# Reading a nanobody's interface with an Rhs protein

A phenylalanine on a helix, with acidic residues nearby, marks this site on the type IV secretion protein Rhs from Psychrobacillus. The sequence used may be just one domain of that protein.

Target: MNKLKNAIQNNTFNVDELSEIRKEMADLGITKVYDEALIKIDFGKYLRGLMGDPPSAMINPHAHHILFKKGLGQKQQELVREGQEILRRYGVDPIIGVENLVWAPNAVTGQHSLDALKEVVARLRAIEAIDGDFDDIVETLNDLGDIASTR

Starting nanobody: QVQLQESGGGLVQAGDSLRLSCTTSGSTFRILGMGWFRQAPGEEREFGASILVNGSTDYADSVKGRFTISRDNAKNTVYLQMNSLKAEDTAVYYCAASRKYSPRTESDFKYWGQGTQVTVSS

Co-folded model of the target and the binder:
Amino acid sequence: MNKLKNAIQNNTFNVDELSEIRKEMADLGITKVYDEALIKIDFGKYLRGLMGDPPSAMINPHAHHILFKKGLGQKQQELVREGQEILRRYGVDPIIGVENLVWAPNAVTGQHSLDALKEVVARLRAIEAIDGDFDDIVETLNDLGDIASTR
Amino acid sequence: QVQLQESGGGLVQAGDSLRLSCTTSGSTFRILGMGWFRQAPGEEREFGASILVNGSTDYADSVKGRFTISRDNAKNTVYLQMNSLKAEDTAVYYCAASRKYSPRTESDFKYWGQGTQVTVSS
Repeated sequence: MNKLKNAIQNNTFNVDELSEIRKEMADLGITKVYDEALIKIDFGKYLRGLMGDPPSAMINPHAHHILFKKGLGQKQQELVREGQEILRRYGVDPIIGVENLVWAPNAVTGQHSLDALKEVVARLRAIEAIDGDFDDIVETLNDLGDIASTR
Repeated sequence: QVQLQESGGGLVQAGDSLRLSCTTSGSTFRILGMGWFRQAPGEEREFGASILVNGSTDYADSVKGRFTISRDNAKNTVYLQMNSLKAEDTAVYYCAASRKYSPRTESDFKYWGQGTQVTVSS
């Protein structure tokens, strides 16, 4: 797993390839070890390699998961799990997919709040409810990322 | 749905320059690696150039030094600046997009434009 973590944060795999790797690990019943390793990636290094530097004016920027990669406590984790399942159904890897990542300043109020999480999941549910497509998911993530990076 | 539309093709003289544009519809441009391929009559489609989201570029040897790929994320547009054109550059030029990190072959690209004809006469 350390070789995989290093390959991912050094941008050796793309999102589609990593989604296939996780699917293979699901067939083997070992996705927990994979997911736990991926959460520990240096997402600042990862995102910089894939998307370039953060905006120069952004104060103390970090790589932010629009749908959180991990919930704080049981209530948040249940919502995170539901949102992640929706993203995977639409072909977005919720951990390493750049569709779910944005540069955001660390001083943004409410960036990781339960209310922010509820909004993200509600919007994803809404797209699924109308049989939306991948472009609708990405459009919604873009909008939510803009909110997260400026709130 | 991602749709790609090329423009800027035409008839030019050897030694001329030409700039192709490819505009994406939809919300996904910011996450796509972009490329240009070309297909001369009777030949297989071949890689020309690619540009990753972070701005990194790659070129086929046959165009390196003469062609420059660039992207403008604000306009959802990728460009191919073609300088010192030669008769052998005559082809249909295709814009293509990929979610792969370092796409290079035709199978790495999932989204394709309709193509634009470039004809270089002597």

Every structure and binding effect described here is computed rather than measured. Numbering runs sequentially along each chain, without an antibody scheme. Mutations are always in the binder, and each mutant is compared with the baseline, the best design so far.

## The arginines of CDR1 and CDR3

The binder's Arg99 rests on target Phe134, forms a salt bridge with Glu99 and hydrogen-bonds to the Gly91 backbone. Does R99E make a stronger or weaker predicted binder?

Prediction: Much weaker, with no reliable pose. The reversed charge probably repels target Glu99.

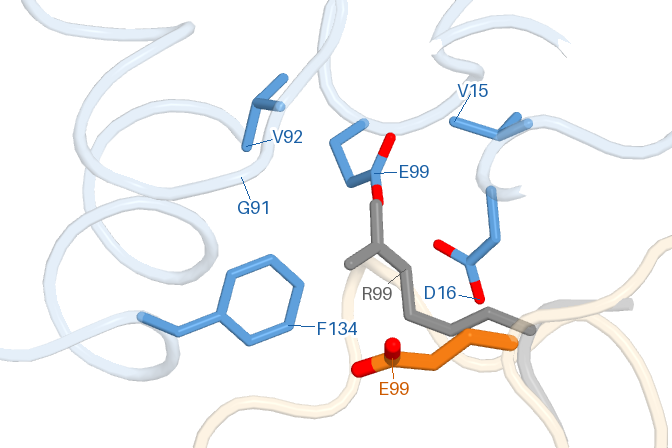
R99E overlaid on the earlier pose near target Glu99 and Phe134, with the old side chain gray, the new one orange and target residues blue. Only one of the repeated predictions is pictured each time, with dashes for its possible hydrogen bonds; the text follows the consensus of the predictions, so the two can differ.

The binder's Arg30 hydrogen-bonds to target Asn142 and the backbone of Val98 and Glu99, while its Asn54 meets target Gly49, Leu50 and Met51. Does predicted binding suffer with R30Q, N54T and R99Q together?

Prediction: Yes, severely, and the placement becomes uncertain. Glutamine lacks arginine's reach and charge, though no single mutation can be blamed.

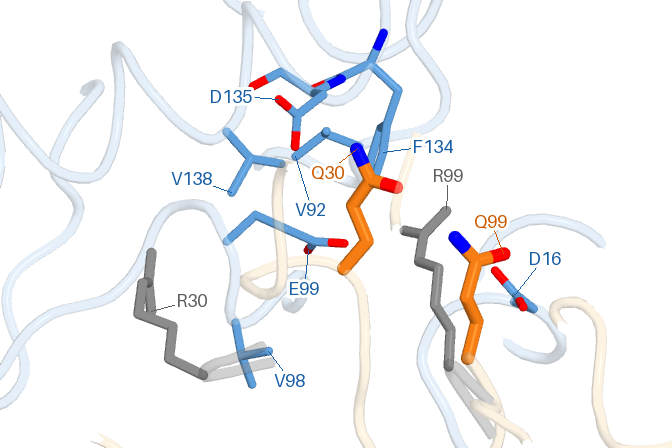
R30Q and R99Q overlaid on the earlier pose near target Val98, Glu99 and Phe134.

The binder's Lys100 lies against target Asn14. Is any binding penalty expected from pairing K100L with R30V?

Prediction: Yes, a large one, with no dependable pose. Valine cannot make Arg30's side-chain hydrogen bonds, but K100L may also contribute.

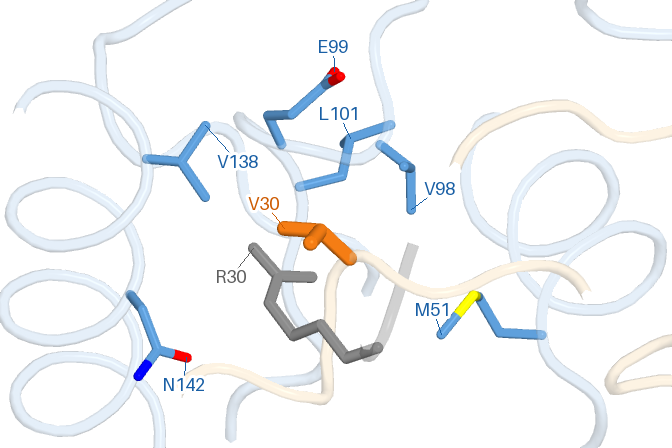
R30V near target Val98, Glu99 and Asn142.

## Around target Leu50 and Phe134

The binder's Tyr101 leans on target Leu50. Does Y101L leave predicted binding unchanged?

Prediction: No, it goes down, and the pose is unresolved. Leucine is hydrophobic, but may cover this surface less well than a flat ring.

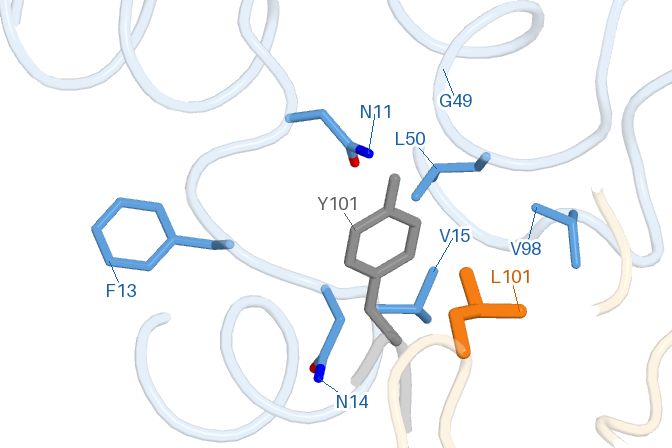
Y101L near target Asn14, Val15 and Leu50.

Return to the binder's Arg99, among target Gly91, Glu99 and Phe134. True or false: the R99H mutant is predicted to bind less tightly than the baseline.

Prediction: False; the two are roughly equal. Histidine keeps only the Phe134 contact, and the binder shifts. Its Ser27 trades contacts with target Asp135, Val138 and Glu139 for a further hydrogen bond to Asn142, while its Tyr111 reaches Asp135. This rearrangement may offset the lost salt bridge.

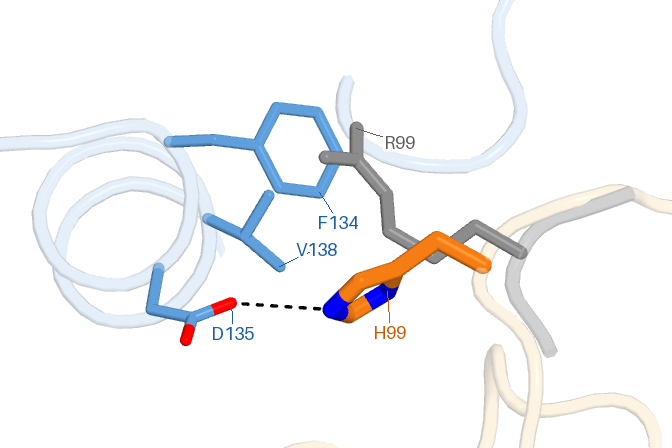
R99H near target Phe134, Asp135 and Val138, with the old binder overlaid on the new pose.

## The helix from Asp135 to Asn142

The binder's Ser27 makes backbone hydrogen bonds to target Asp135 and Asn142 and touches Val138 and Glu139. Is the computed effect of S27A on affinity positive, negative or null?

Prediction: Essentially null. Alanine retains the Glu139 contact and Asn142 bond, and binder Ser102 gains a contact with target Asn14. The serine hydroxyl appears dispensable.

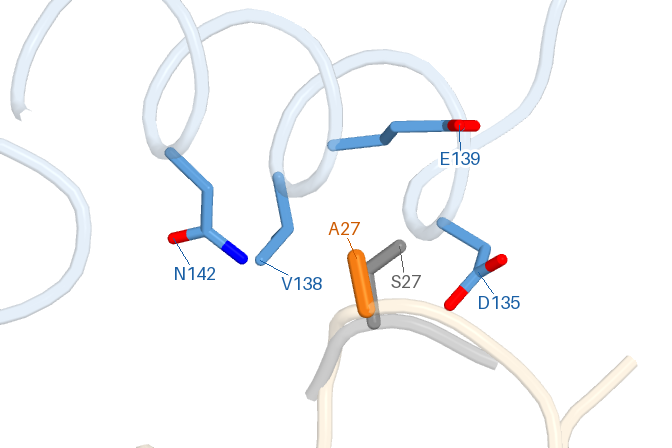
S27A near target Asp135, Glu139 and Asn142.

The binder's Val53 sits against target Met51. With V53E and S27D, would you expect a stronger or weaker binder?

Prediction: Far weaker, without a credible pose. One new carboxylate would face an acidic helix and the other a hydrophobic patch, so either could be responsible.

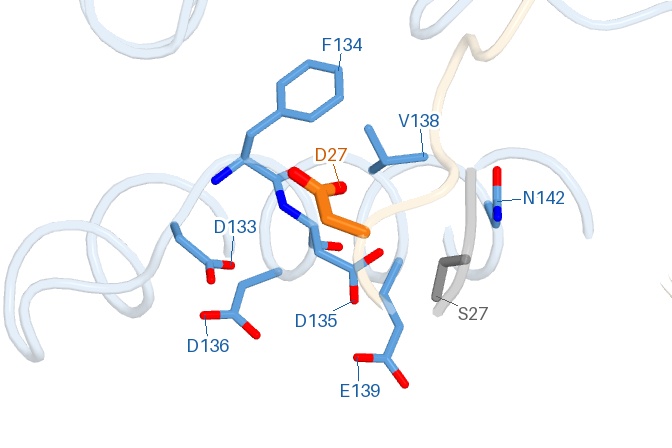
S27D overlaid on the earlier pose near target Asp135 and Glu139.

The binder's Gly26 only grazes target Asp135. Does modelled binding suffer if G26A accompanies R30K, at the arginine bonded to target Val98, Glu99 and Asn142?

Prediction: Yes, and the pose is uncertain. Lysine keeps the charge but may not span the same partners; alanine could also restrict the loop.

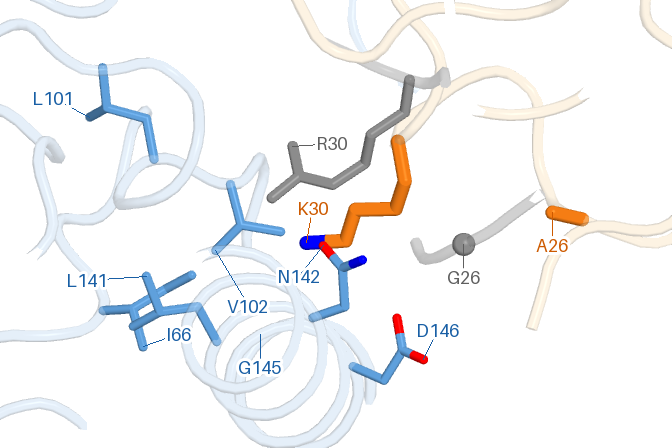
R30K and G26A, with target Leu101, Leu141 and Asn142.

Take binder Gly26 again, along with Arg99 on target Phe134. Any predicted binding penalty from G26Y plus R99L?

Prediction: Yes, a penalty, and no settled pose. Leucine offers nothing polar to target Gly91 or Glu99, but tyrosine's share of the loss is unknown.

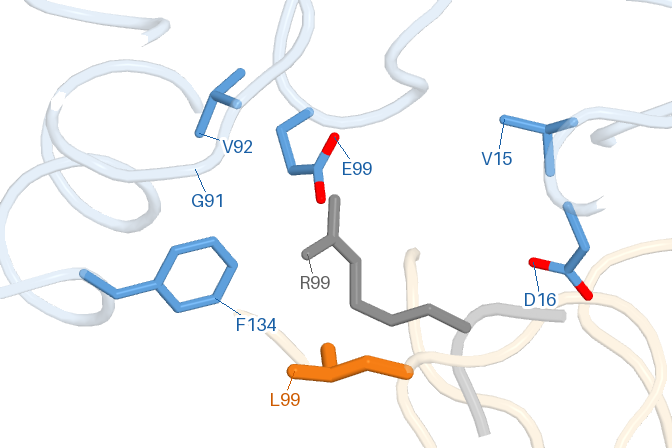
R99L near target Gly91, Glu99 and Phe134.

The binder's Thr28 nestles against target Phe134 and Val138. Does T28K leave computed binding unchanged?

Prediction: No, it falls sharply, with no trustworthy placement. Despite the nearby acids, a long charged side chain probably fits poorly on this hydrophobic spot.

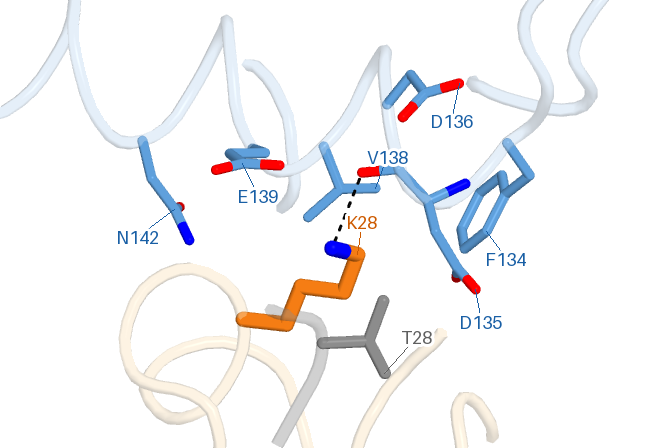
T28K near target Phe134 and Val138.

## The surface spanning Asn14, Leu50 and Val98

The binder's Lys100 and Tyr101 touch target Asn14 and Leu50 respectively, while its Thr105 has no lasting contact. True or false: the K100L, Y101L and T105V mutant is predicted to bind less tightly than the baseline.

Prediction: True, and its pose is unclear. The loss resembles that of Y101L alone, so the missing ring may be explanation enough.

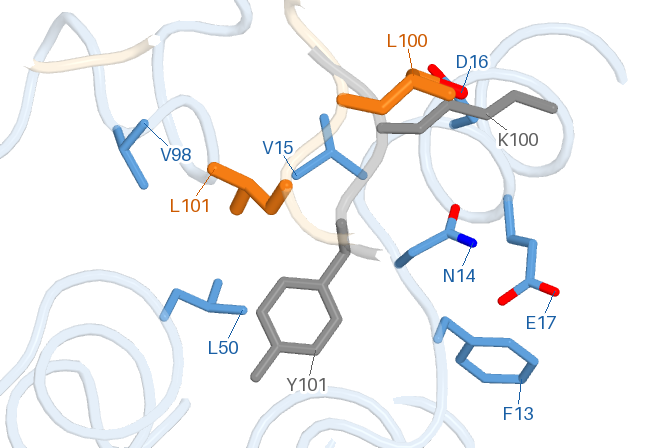
Y101L and K100L near target Asn14, Val15 and Leu50.

The binder's Ile31 contacts target Val98, Glu99 and Phe134. Is the predicted effect on affinity of I31V with Y101F, at the ring beside target Leu50, positive, negative or null?

Prediction: Positive. Val31 adds target Val138 to its partners. Phe101 keeps Leu50, adds Asn14 and Val15, and bonds through its backbone to Asp16. Binder Thr28 gains target Asp135, while Ser27 loses Val138 and Asn54 its backbone bond to Leu50. Slightly smaller side chains may seat better, though the credit cannot be divided. Both mutations enter the baseline.

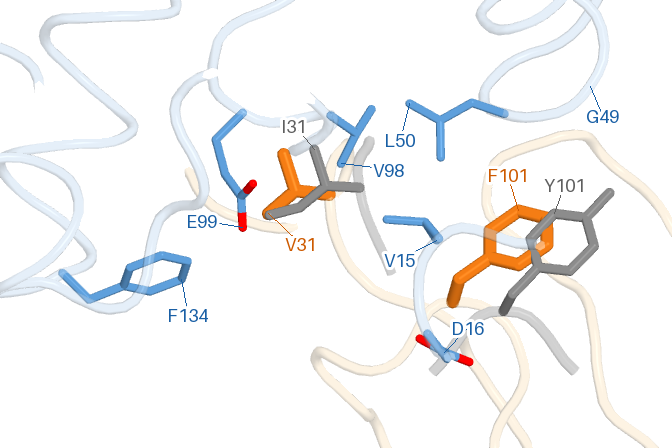
Y101F and I31V near target Val15, Leu50, Val98 and Phe134.

The binder's Arg99 now hydrogen-bonds to the backbone of target Tyr90 and Gly91, still resting on Phe134. Does R99I give a stronger or weaker predicted binder?

Prediction: Much weaker, with no reliable pose. Unlike arginine or the tolerated histidine, isoleucine lacks a flat, polar group, which may matter here.

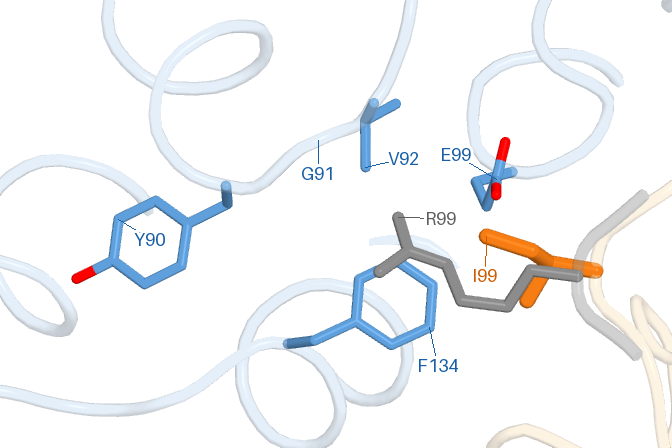
R99I near target Tyr90, Gly91 and Phe134.

The binder's Asn54 still bonds to the backbone of target Gly49 and touches Met51. Does predicted binding suffer when N54G joins R30Q and R99Y, replacing both backbone-binding arginines?

Prediction: Yes, greatly, and no clear pose emerges. Several hydrogen-bonding groups change at once, so this says little about tyrosine itself.

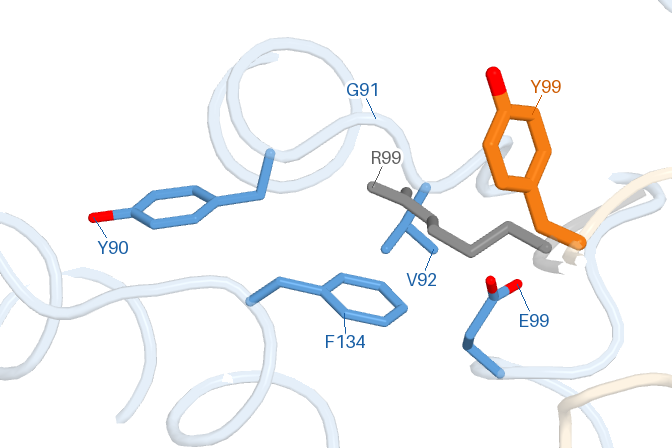
R99Y overlaid on the earlier pose near target Tyr90, Gly91 and Phe134.

The binder's Val53 still lies on target Met51. Is any binding penalty expected from V53I?

Prediction: None; it is a bonus, and Ile53 joins the baseline. It merely brushes target Leu50, Met51 and Val98, and binder Arg30 stops packing against target Asn142. Extra hydrophobic bulk may suit the patch, but the contacts do not explain the gain.

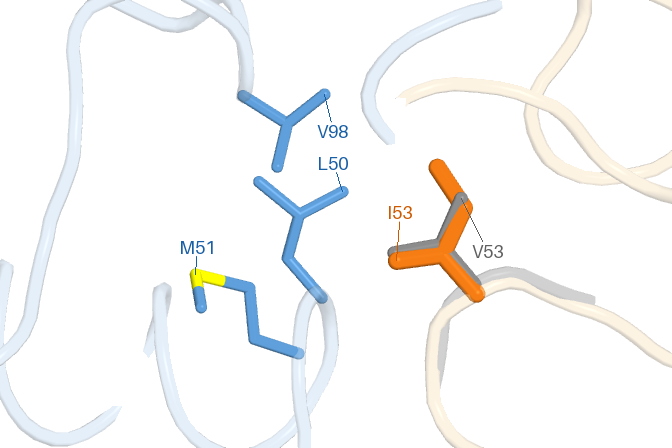
V53I near target Leu50, Met51 and Val98.

## CDR1 and its neighboring loops

On the target helix, binder Ser27 meets Asp135, Glu139 and Asn142, and binder Thr28 meets Phe134, Asp135 and Val138. Binder Phe101 covers target Asn14, Val15 and Leu50 and bonds to Asp16. Do S27K, T28S and F101L leave predicted binding unchanged?

Prediction: No, it drops. Lys27 keeps serine's contacts without adding a salt bridge, Ser28 exchanges packing for hydrogen bonds to target Asp135, and Leu101 retains only target Val15 and Leu50. Binder Arg30 packs against target Asn142 again, but the lost packing elsewhere probably outweighs the gains.

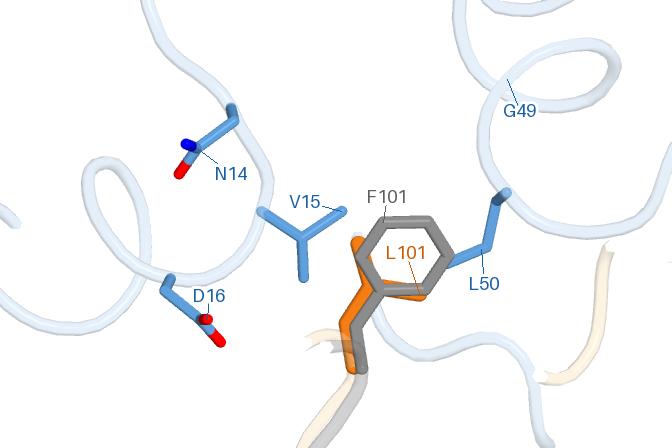
F101L near target Asn14, Val15, Asp16 and Leu50.

The binder's Arg30 and Arg99 still bond to the target backbone, and its Lys100 just skims target Asp16. True or false: the R30Y, R99M and K100Y mutant is expected to bind less tightly than the baseline.

Prediction: True, by a wide margin, with the pose in doubt. Losing the arginines' hydrogen bonds is a plausible cause, as is removing so much positive charge near an acidic surface.

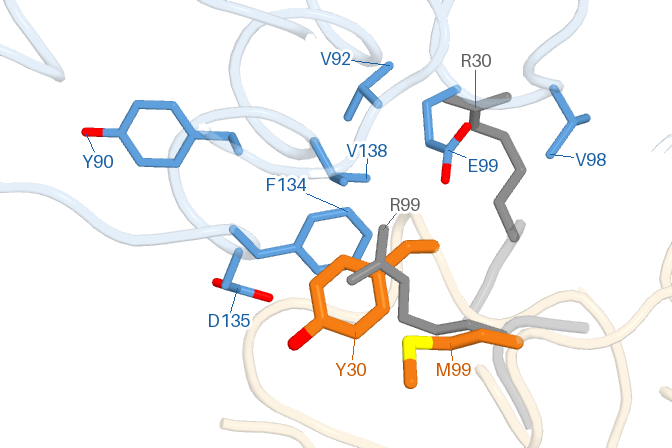
R30Y and R99M overlaid on the earlier pose near target Val98, Glu99 and Phe134.

The binder's Leu32 and Leu52 make no persistent target contact, while its Ser27 lies along target Asp135, Glu139 and Asn142. Is the modelled effect of S27R, L32Y and L52R on affinity positive, negative or null?

Prediction: Positive, and all three are kept. Arg27 loses the bond to target Asp135 but forms a salt bridge with Asp143. Tyr32 lightly touches target Phe134 and Asp135, and Arg52 makes no steady contact. Binder Gln1 now bonds to target Asp135, Ile53 packs against Val98 and Arg30 against Asn142, while Thr28 leaves Phe134. The salt bridge is a likely contributor, though no mutant isolates it.

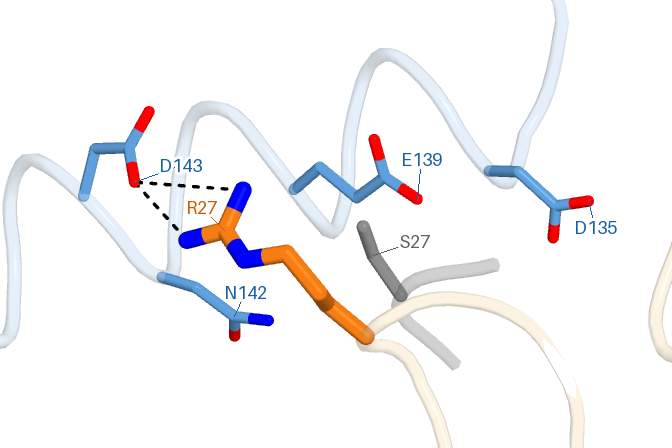
S27R near target Glu139, Asn142 and Asp143.

## The whole interface

The best design carries S27R, I31V, L32Y, L52R, V53I and Y101F. It is predicted to bind far better than the starting nanobody, with a confidently modelled interface.

Final nanobody: QVQLQESGGGLVQAGDSLRLSCTTSGRTFRVYGMGWFRQAPGEEREFGASIRINGSTDYADSVKGRFTISRDNAKNTVYLQMNSLKAEDTAVYYCAASRKFSPRTESDFKYWGQGTQVTVSS

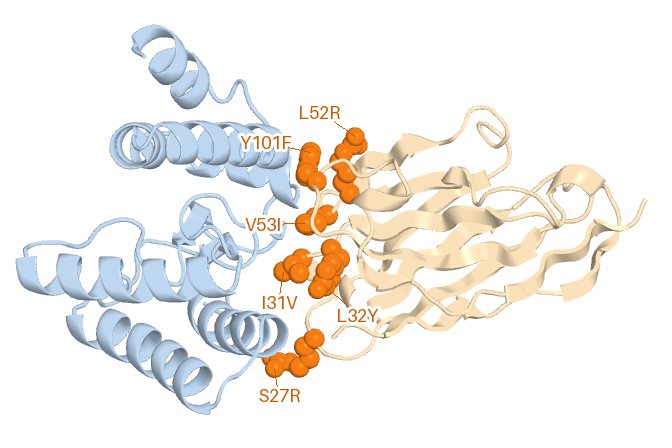
The final complex, with the target pale blue, the binder pale orange and the changed side chains as orange spheres.

The predictions favor arginines at binder positions 30 and 99, bonding to the target backbone at Val98, Glu99 and Gly91. Histidine can stand in at 99 with a shifted pose, whereas every mutant replacing Arg30 fares worse, always alongside other mutations. Arginine also appears to suit position 27, reaching target Asp143, and Asn54 supplies a bond to target Gly49.

Between these polar contacts, the predictions favor compact side chains at binder positions 28 and 31 near target Phe134 and Val138, isoleucine at 53 beside Met51, and an aromatic ring at 101 over Val15 and Leu50. They argue against glutamate or aliphatic residues at binder position 99, lysine at 28, leucine at 101 and, less certainly, acidic residues at 27 and 53.